Side-chain replacements in an antibody Fv directed at a colicin D immunity domain

The target is a colicin D immunity protein domain-containing protein from Halobacteria.

Target sequence: MNDKDIIQKYSKLIQRFIQNETTASEFSDEYLDEFIEEDGEFSEETYEILQNMFAEAEAYCENPELRGERDIGEAELRNVATETATKLEQRLKDTDC

Starting Fv, with heavy and light chains each numbered sequentially: VH: EVQLQQSGAELVRPGASVKLSCTASGFSVKGLLLHWVKQRPEQGLEWIGRIVMFIDLIRYAPKFQDKATITADTSSNTAYLQLSSLTSEDTAVYYCTRMRRRKRYGGVYWGQGTTLTVSS VL: DIQMTQTTSSLSASLGDRVTISCRASQDVSNYLNWYQQKPDGTVKLLIYYASNLYSGVPSRFSGSGSGTDYSLTISNLEQEDIATYFCQQTYAFPFTFGGGTKVEIK

Predicted complex (target, then binder):
């Protein structure tokens, strides 16, 4: 699996969340499971984008009373997801050339 | 076949430090996420922390933030648990484990455990 | 931190018995609840994840149930090899925490 295939897979996952087809908890669960089992080949640039989204998804905690200093809620998760989607779209344009 | 091989038993004196190791073999995936768990007799199991090895992303339980240091060597697929300023309360069996937080199951593996004895 | 309580620390049962082990969380853990078996030799294995899902390779006599704060592990037909200590664990929030364990012995 190359950079283009990887970018498209994760972009689809993220877009479902952005479009409210999955909840924040569902998105976090799916992203974590997909990334931790990932064995495809991709560039360092793409990997860094994906691992940042992994770190934020892992920090998501639904219950505000249980959030520590490094934890985030749904609003922050959606902001990071939107930023990640934008970065992945730019990466896709860069690889199509 | 995935295996988690832990280093051998340790006998150390109070005040010293020790570094325990856990080597993963049989992995075909890039992401390696390892947890450390402490078990004292009568105290049950305590989660110490975990590392996502390739991105060096580490989380500690608050109780262990000043006691434990988790590191990794990705070239050898080895995670380390360093314990400092040892006391008798650190006498325990320490496990490394690959576990999952979420509702999908995946490969879940436990090391054989390393016995640490802190004795004056 | 979420406290996990197993009020029964040990129990005795006969071969073939139905055994139920309880686990209570100090707050809702939304089924992010695992059950582990620790054999006398120290070997630890996952039995149940996400409250009720049977992990691959685990005998079907093991089952998990519950929701919210109250969870149970059931062994429907106790066998000699089931002599062990059983721990629940929540993975809803950091730090992950375990119950105190329930040791199962044969009468």
């Amino acid at each position: 699996m190359n950079d283009k295939d990887i970018i498209q897979k994760y972009s689809k996952l993220i877009q479902r969340f952005i479009q409210n087809e999955t909840t924040a908890s569902e998105f976090s669960d799916e992203y974590l499971d997909e990334f931790i089992e990932e064995d495809g080949e991709f560039s360092e640039e793409t990997y860094e984008i994906l691992q940042n989204m992994f770190a934020e998804a892992e920090a998501y905690c639904e219950n505000p009373e249980l959030r520590g200093e490094r934890d985030i809620g749904e609003a922050e998760l959606r902001n990071v997801a939107t930023e990640t989607a934008t970065k992945l779209e730019q990466r896709l344009k860069d690889t199509d050339c | 076949e995935v295996q988690l091989q832990q280093s051998g038993a340790e006998l150390v004196r109070p005040g010293a430090s020790v570094k325990l190791s856990c080597t993963a073999s049989g992995f075909s995936v890039k992401g390696l996420l390892l947890h450390w768990v402490k078990q004292r007799p009568e105290q049950g199991l305590e989660w110490i922390g975990r590392i996502v090895m390739f991105i060096d992303l580490i989380r500690y339980a608050p109780k262990f933030q000043d006691k434990a240091t988790i590191t990794a060597d990705t070239s050898s697929n080895t995670a380390y648990l360093q314990l400092s300023s040892l006391t008798s309360e650190d006498t325990a069996v320490y496990y490394c484990t690959r576990m999952r937080r979420r509702k999908r199951y995946g490969g879940v593996y436990w090391g054989q455990g390393t016995t640490l004895t802190v004795s004056s | 931190d979420i406290q996990m309580t197993q009020t029964t620390s040990s129990l005795s049962a006969s071969l073939g018995d139905r055994v139920t082990i309880s686990c209570r969380a100090s707050q809702d853990v939304s089924n992010y609840l695992n059950w582990y078996q620790q054999k006398p030799d120290g070997t630890v294995k996952l039995l149940i994840y996400y409250a009720s899902n049977l992990y691959s390779g685990v005998p079907s006599r093991f089952s998990g149930s519950g929701s919210g704060t109250d969870y149970s592990l059931t062994i429907s037909n106790l066998e000699q090899e089931d002599i062990a200590t059983y721990f629940c664990q929540q993975t809803y929030a950091f730090p992950f925490t375990f119950g105190g364990g329930t040791k199962v012995e044969i009468k």

All structures and binding changes described here are computational predictions, not measurements.

Mutant 1. With leucine in place of heavy Gly31, proline in place of heavy Arg98 and asparagine in place of heavy Arg104, the Fv is predicted to bind about as well as the starting design, which remains the current lead. The arginines' salt bridges to target Glu37 and Asp33 disappear, and no new residue makes steady contact. These bridges therefore seem dispensable in this setting.

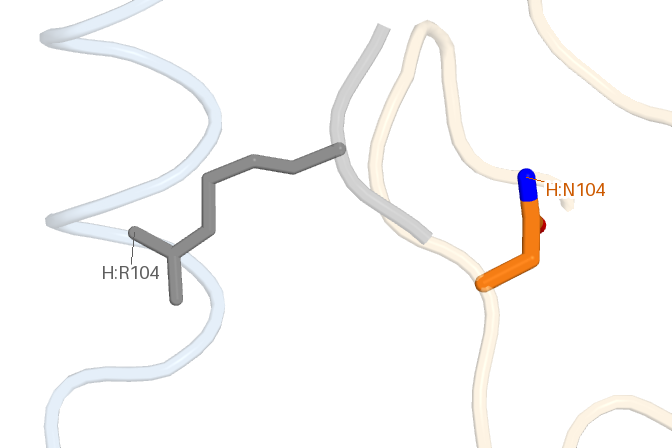
Asparagine (orange) in place of heavy Arg104 (gray), with the old binder laid onto the new pose and no target residue (blue in other close-ups) near enough to draw. Dashes in these pictures mark polar contacts in a single prediction; the text follows the consensus of the predictions, so the two can differ.

Mutant 2. For tryptophan in place of heavy Tyr105, the prediction is that binding holds steady. Neither ring has a lasting contact with the target, which may explain the tolerance. Heavy Lys103 stops resting against target Asp29, and the lead is unchanged.

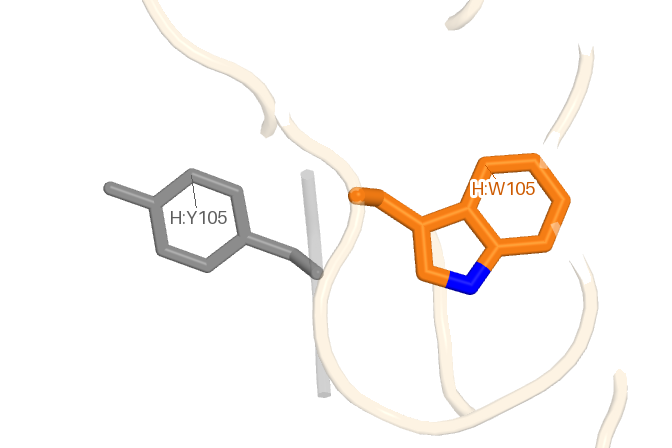
Tryptophan in place of heavy Tyr105, with no target residue near enough to draw.

Mutant 3. With threonine in place of both heavy Val29 and heavy Ile55, and leucine in place of light Phe94, the interface is expected to become far weaker. In the lead, the valine meets target Glu37, the isoleucine target Tyr47 and Gln51, and the phenylalanine target Glu58. The mutant cannot be placed reliably. Reduced nonpolar packing is a plausible cause, but no single replacement can be blamed.

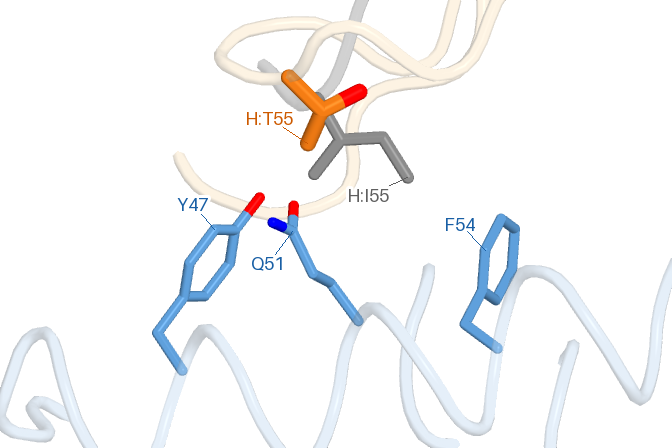
Threonine in place of heavy Ile55, with target Tyr47, Gln51 and Phe54.

Mutant 4. The form with threonine in place of heavy Arg50 is predicted to grip the target less tightly. Arginine forms a salt bridge with target Glu58, which short, neutral threonine cannot reproduce. Heavy Leu57 and Arg59 now lie against that glutamate, but packing apparently does not make up for the lost charge pairing.

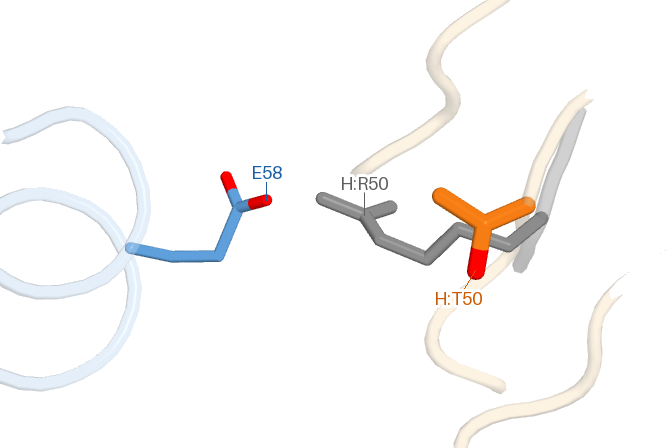
Threonine in place of heavy Arg50, with target Glu58.

Mutant 5. When tryptophan in place of heavy Leu57 is modelled, the complex is destabilized. Both side chains touch target Ala55, so the larger ring gains no partner. Meanwhile, heavy Arg102 loses its hydrogen bond to target Ser28, and heavy Lys103 its packing against target Asp29. The added bulk may shift how the Fv sits.

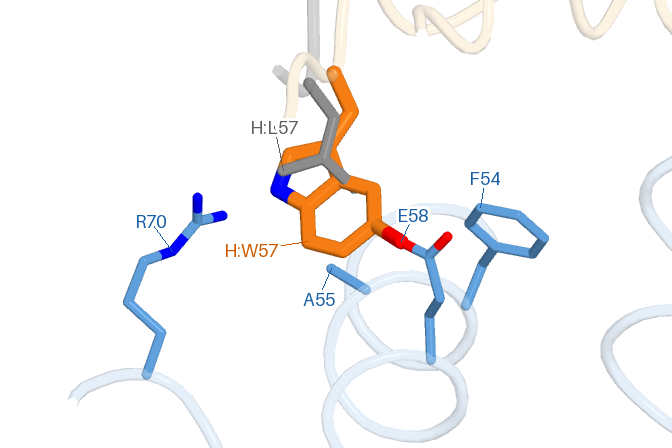
Tryptophan in place of heavy Leu57, with target Phe54, Ala55, Glu58 and Arg70.

Mutant 6. For tyrosine in place of heavy Lys30, glutamine in place of heavy Ile58 and serine in place of heavy Arg101, the computed outcome is neither gain nor loss, and the lead stays. Tyrosine gives up hydrogen bonds to the backbone of target Glu38 and Gly40, but keeps contact with Phe42 and reaches Tyr47. The isoleucine's faint contact with target Arg70 and the arginine's bond to the target Glu58 backbone vanish. The new packing, together with a bond from heavy Ser28 to the target Glu38 backbone, may offset these losses.

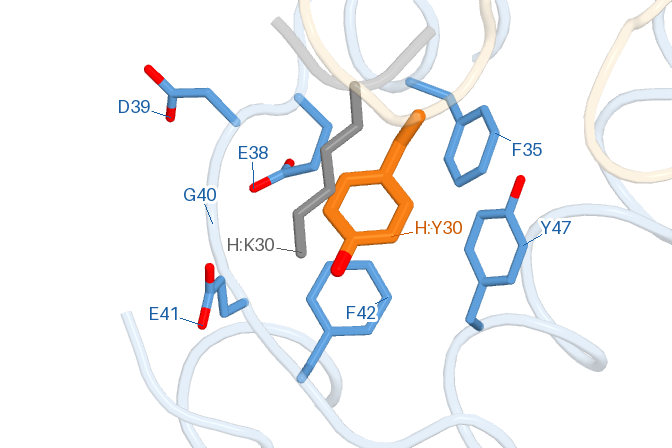
Tyrosine in place of heavy Lys30, with target residues including Glu38, Gly40, Phe42 and Tyr47.

Mutant 7. Against the current lead, the mutant with histidine in place of heavy Phe54, proline in place of heavy Arg59 and glutamine in place of heavy Arg100 is predicted to be much the weaker binder. No dependable binding geometry emerges. The phenylalanine only grazes target Tyr47, whereas heavy Arg59 pairs with target Asp71, and heavy Arg100 with target Asp33 and Glu37. Lost charge or proline's backbone constraint could be responsible.

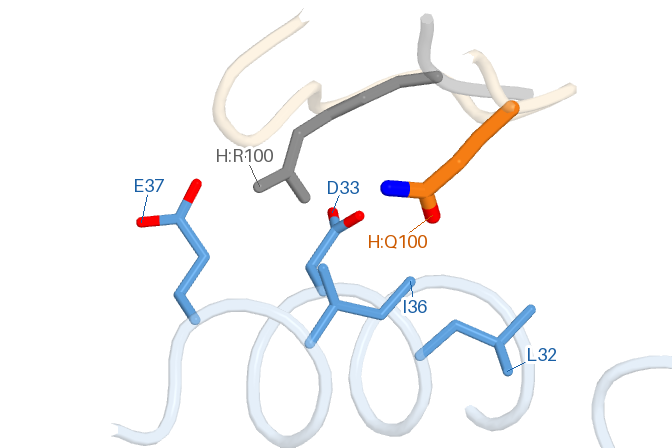
Glutamine in place of heavy Arg100, with target Leu32, Asp33, Ile36 and Glu37.

Mutant 8. For asparagine in place of heavy Arg102, valine in place of light Tyr32 and arginine in place of light Ala93, predicted binding deteriorates sharply. The original arginine engages target Ser28, Asp29 and Leu32, the tyrosine hydrogen-bonds to that same aspartate, and the alanine touches target Leu66. The mutant's placement is uncertain, but depriving a carboxylate of partners and putting charge beside a leucine could both be costly.

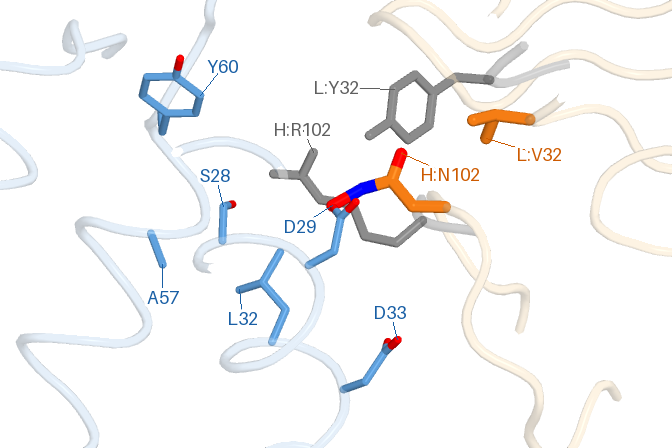
Asparagine in place of heavy Arg102 and valine in place of light Tyr32, with target residues including Ser28, Asp29 and Leu32.

Mutant 9. With valine in place of heavy Leu57, the interface is expected to become much weaker. Leucine rests on target Ala55, and the shorter, beta-branched valine may not reach it, although there is no trustworthy structure to confirm this. Since tryptophan also fares worse, the site appears to select for size and shape beyond simple hydrophobicity.

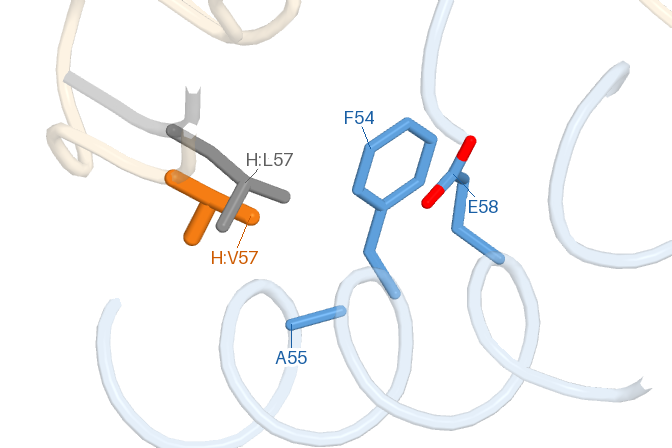
Valine in place of heavy Leu57, with target Phe54, Ala55 and Glu58.

Mutant 10. The form with isoleucine in place of heavy Leu33, serine in place of heavy Arg101 and leucine in place of light Ala93 is predicted to grip far less tightly. The original residues contact target Ile36, the Glu58 backbone and Leu66, respectively, while the new contacts cannot be assigned. Because mutant 6 tolerates the same serine, altered shape at the nonpolar sites is the likelier cause.

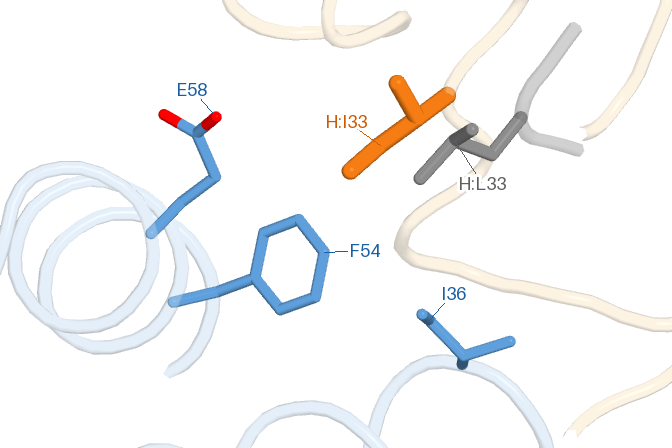
Isoleucine in place of heavy Leu33, with target Ile36, Phe54 and Glu58.

Mutant 11. When lysine in place of heavy Leu33, leucine in place of heavy Arg98 and methionine in place of light Tyr92 are modelled, the complex is greatly destabilized and lacks a well-defined arrangement. The replacements put charge where leucine meets target Ile36, remove a salt bridge to target Glu37, and take a ring away from target Asn63 and Leu66. Mutant 1 tolerates losing heavy Arg98, which points tentatively to the other changes.

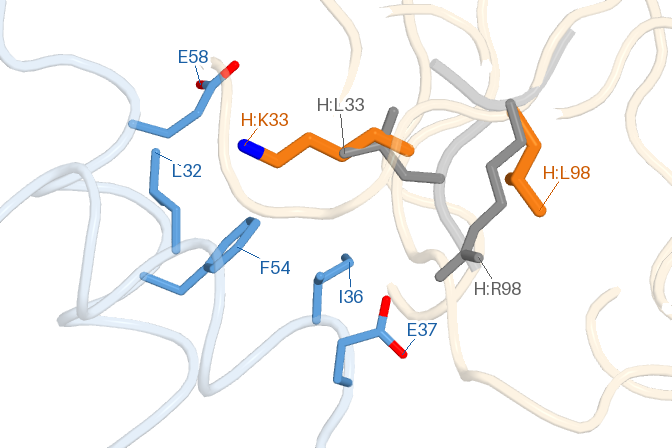
Lysine in place of heavy Leu33 and leucine in place of heavy Arg98, laid onto the earlier design's pose, with target Leu32, Ile36, Glu37, Phe54 and Glu58.

Mutant 12. The computed outcome for lysine in place of heavy Arg104 is essentially neutral, so the lead is kept. Arginine lies against target Asp33 and forms a salt bridge with it, while lysine only brushes it. As in mutant 1, this bridge seems to contribute little to the current lead.

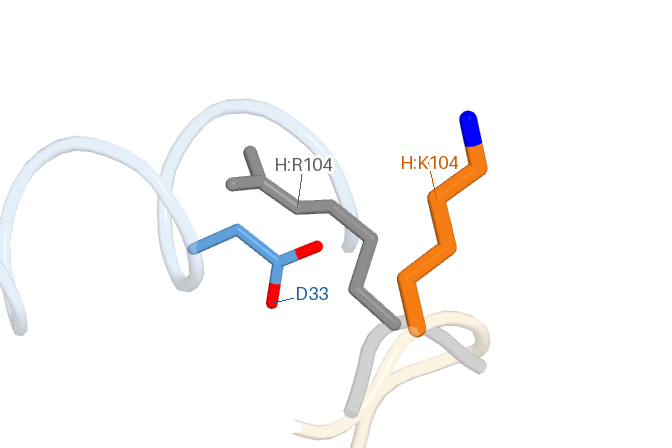
Lysine in place of heavy Arg104, with target Asp33.

Mutant 13. Against the current lead, the mutant with serine in place of heavy Val29, arginine in place of heavy Lys30 and tryptophan in place of heavy Tyr105 is predicted to be the stronger binder, and it becomes the lead. Arginine settles against target Tyr47, replacing lysine's contacts with target Glu38, Gly40 and Phe42. Serine loses valine's contact with target Glu37, and tryptophan, neutral alone, again has no steady partner. The contacts do not readily explain the gain.

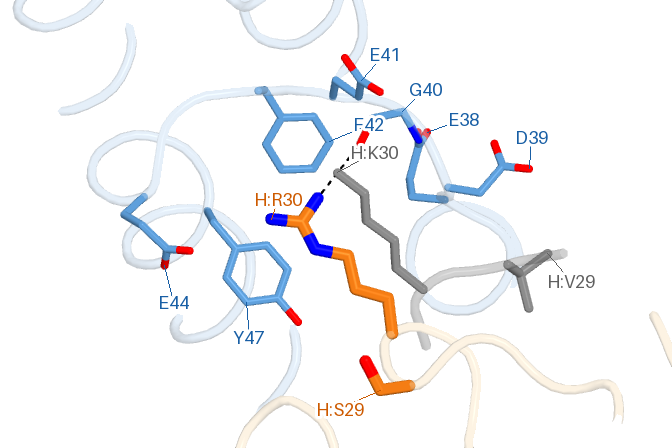
Arginine in place of heavy Lys30 and serine in place of heavy Val29, with target residues including Glu38, Gly40, Phe42 and Tyr47.

Mutant 14. For proline in place of heavy Ile55, predicted binding improves, and the replacement is carried forward. Isoleucine lies against target Tyr47 and Gln51. Proline keeps the Gln51 contact and adds a backbone hydrogen bond to it, while heavy Leu57 also comes to meet that glutamine. Proline's rigid ring may hold CDR-H2 in a shape suited to this target helix.

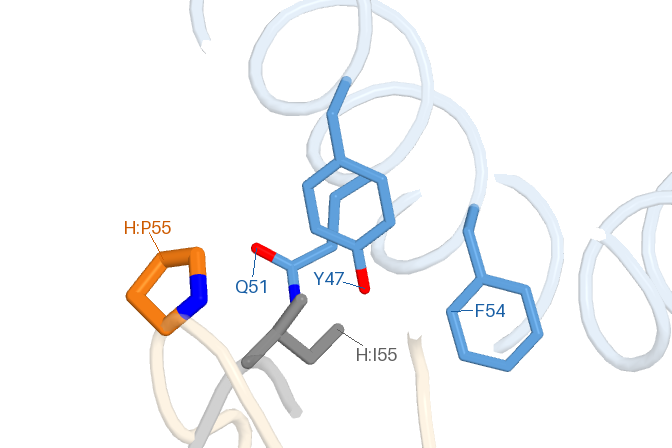
Proline in place of heavy Ile55, with target Tyr47, Gln51 and Phe54.

Mutant 15. With tyrosine in place of both heavy Leu33 and heavy Val52, and serine in place of heavy Gly106, the interface is expected to become stronger, making this the current lead. Heavy Tyr33 retains packing with target Ile36 and Phe54 and adds packing and a hydrogen bond with Glu58. Where valine only skims the surface, heavy Tyr52 meets target Phe35, Gln51 and Phe54, with a backbone hydrogen bond to Gln51. Serine hydrogen-bonds to target Glu37, and heavy Arg98 regains its salt bridge there. Better filling and new polar bonds plausibly outweigh some packing lost elsewhere, though the credit cannot be divided.

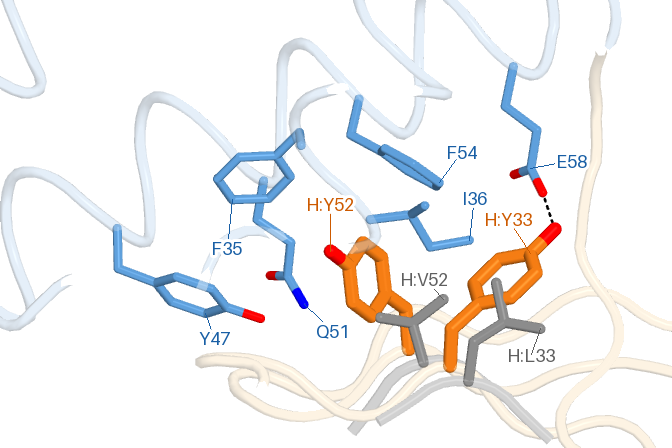
Tyrosine in place of heavy Val52 and heavy Leu33, with target Phe35, Ile36, Tyr47, Gln51, Phe54 and Glu58.

Mutant 16. The form with phenylalanine in place of heavy Arg30 and asparagine in place of both heavy Phe54 and heavy Arg104 is predicted to grip far less tightly. Heavy Phe30 touches target Phe42 and Tyr47 but lacks arginine's bonds to the target backbone at Glu38 and Phe42. Heavy Asn104 still touches target Asp33, without the lead's salt bridges to Asp33 and Glu34. Heavy Asn54 exchanges glancing contacts for a backbone hydrogen bond to target Tyr47. Mutants 1 and 6 tolerate similar changes at heavy 104 and 30, so the cost may reflect combined charge loss, the altered lead or the ring missing from heavy 54.

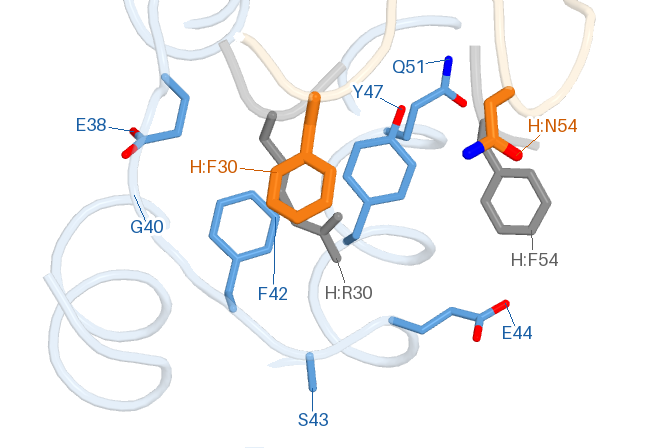
Phenylalanine in place of heavy Arg30 and asparagine in place of heavy Phe54, with target residues including Glu38, Phe42, Glu44 and Tyr47.

The best design overall is mutant 15, which has a confidently modelled interface and is predicted to bind far better than the start. Its replacements are heavy Ser29, Arg30, Tyr33, Tyr52, Pro55, Trp105 and Ser106.

Final sequence: VH: EVQLQQSGAELVRPGASVKLSCTASGFSSRGLYLHWVKQRPEQGLEWIGRIYMFPDLIRYAPKFQDKATITADTSSNTAYLQLSSLTSEDTAVYYCTRMRRRKRWSGVYWGQGTTLTVSS VL: DIQMTQTTSSLSASLGDRVTISCRASQDVSNYLNWYQQKPDGTVKLLIYYASNLYSGVPSRFSGSGSGTDYSLTISNLEQEDIATYFCQQTYAFPFTFGGGTKVEIK

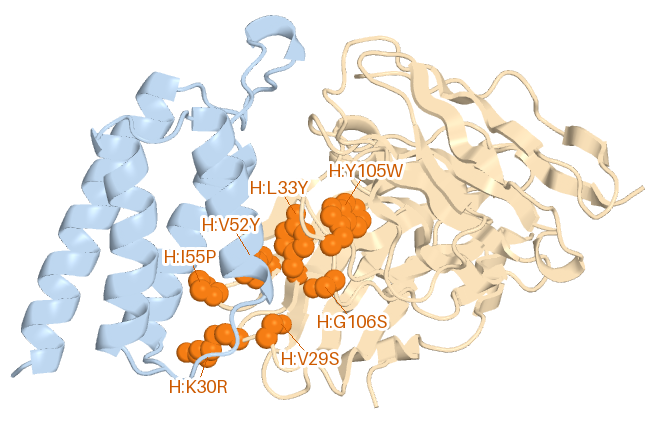
The whole final complex, with the target pale blue, the binder pale orange and side chains that differ from the start as orange spheres.

Against this acidic target, the predictions favor positive charge surrounding closely fitted aromatic and aliphatic side chains. Heavy Arg50, paired with target Glu58, has the most direct support. Heavy Arg59 pairs with target Asp71, and the basic residues of CDR-H3 face target Asp29, Asp33, Glu34 and Glu37. Tyrosines at heavy 33 and 52, favored jointly with serine at heavy 106, cover target Phe35, Ile36 and Phe54. Proline at heavy 55 and leucine at heavy 57 suit the helix around target Gln51. At the edges, heavy Arg30 reaches target Tyr47 and the nearby loop, while light Tyr92 and Ala93 help enclose target Leu66.

The predictions tolerate tryptophan at heavy 105 and, in the starting design, lysine at heavy 104. They disfavor threonine at heavy 50 and either valine or tryptophan at heavy 57. Less certainly, because the evidence comes from combined replacements, they also disfavor removing several interface arginines at once or placing charge against target Ile36 or Leu66.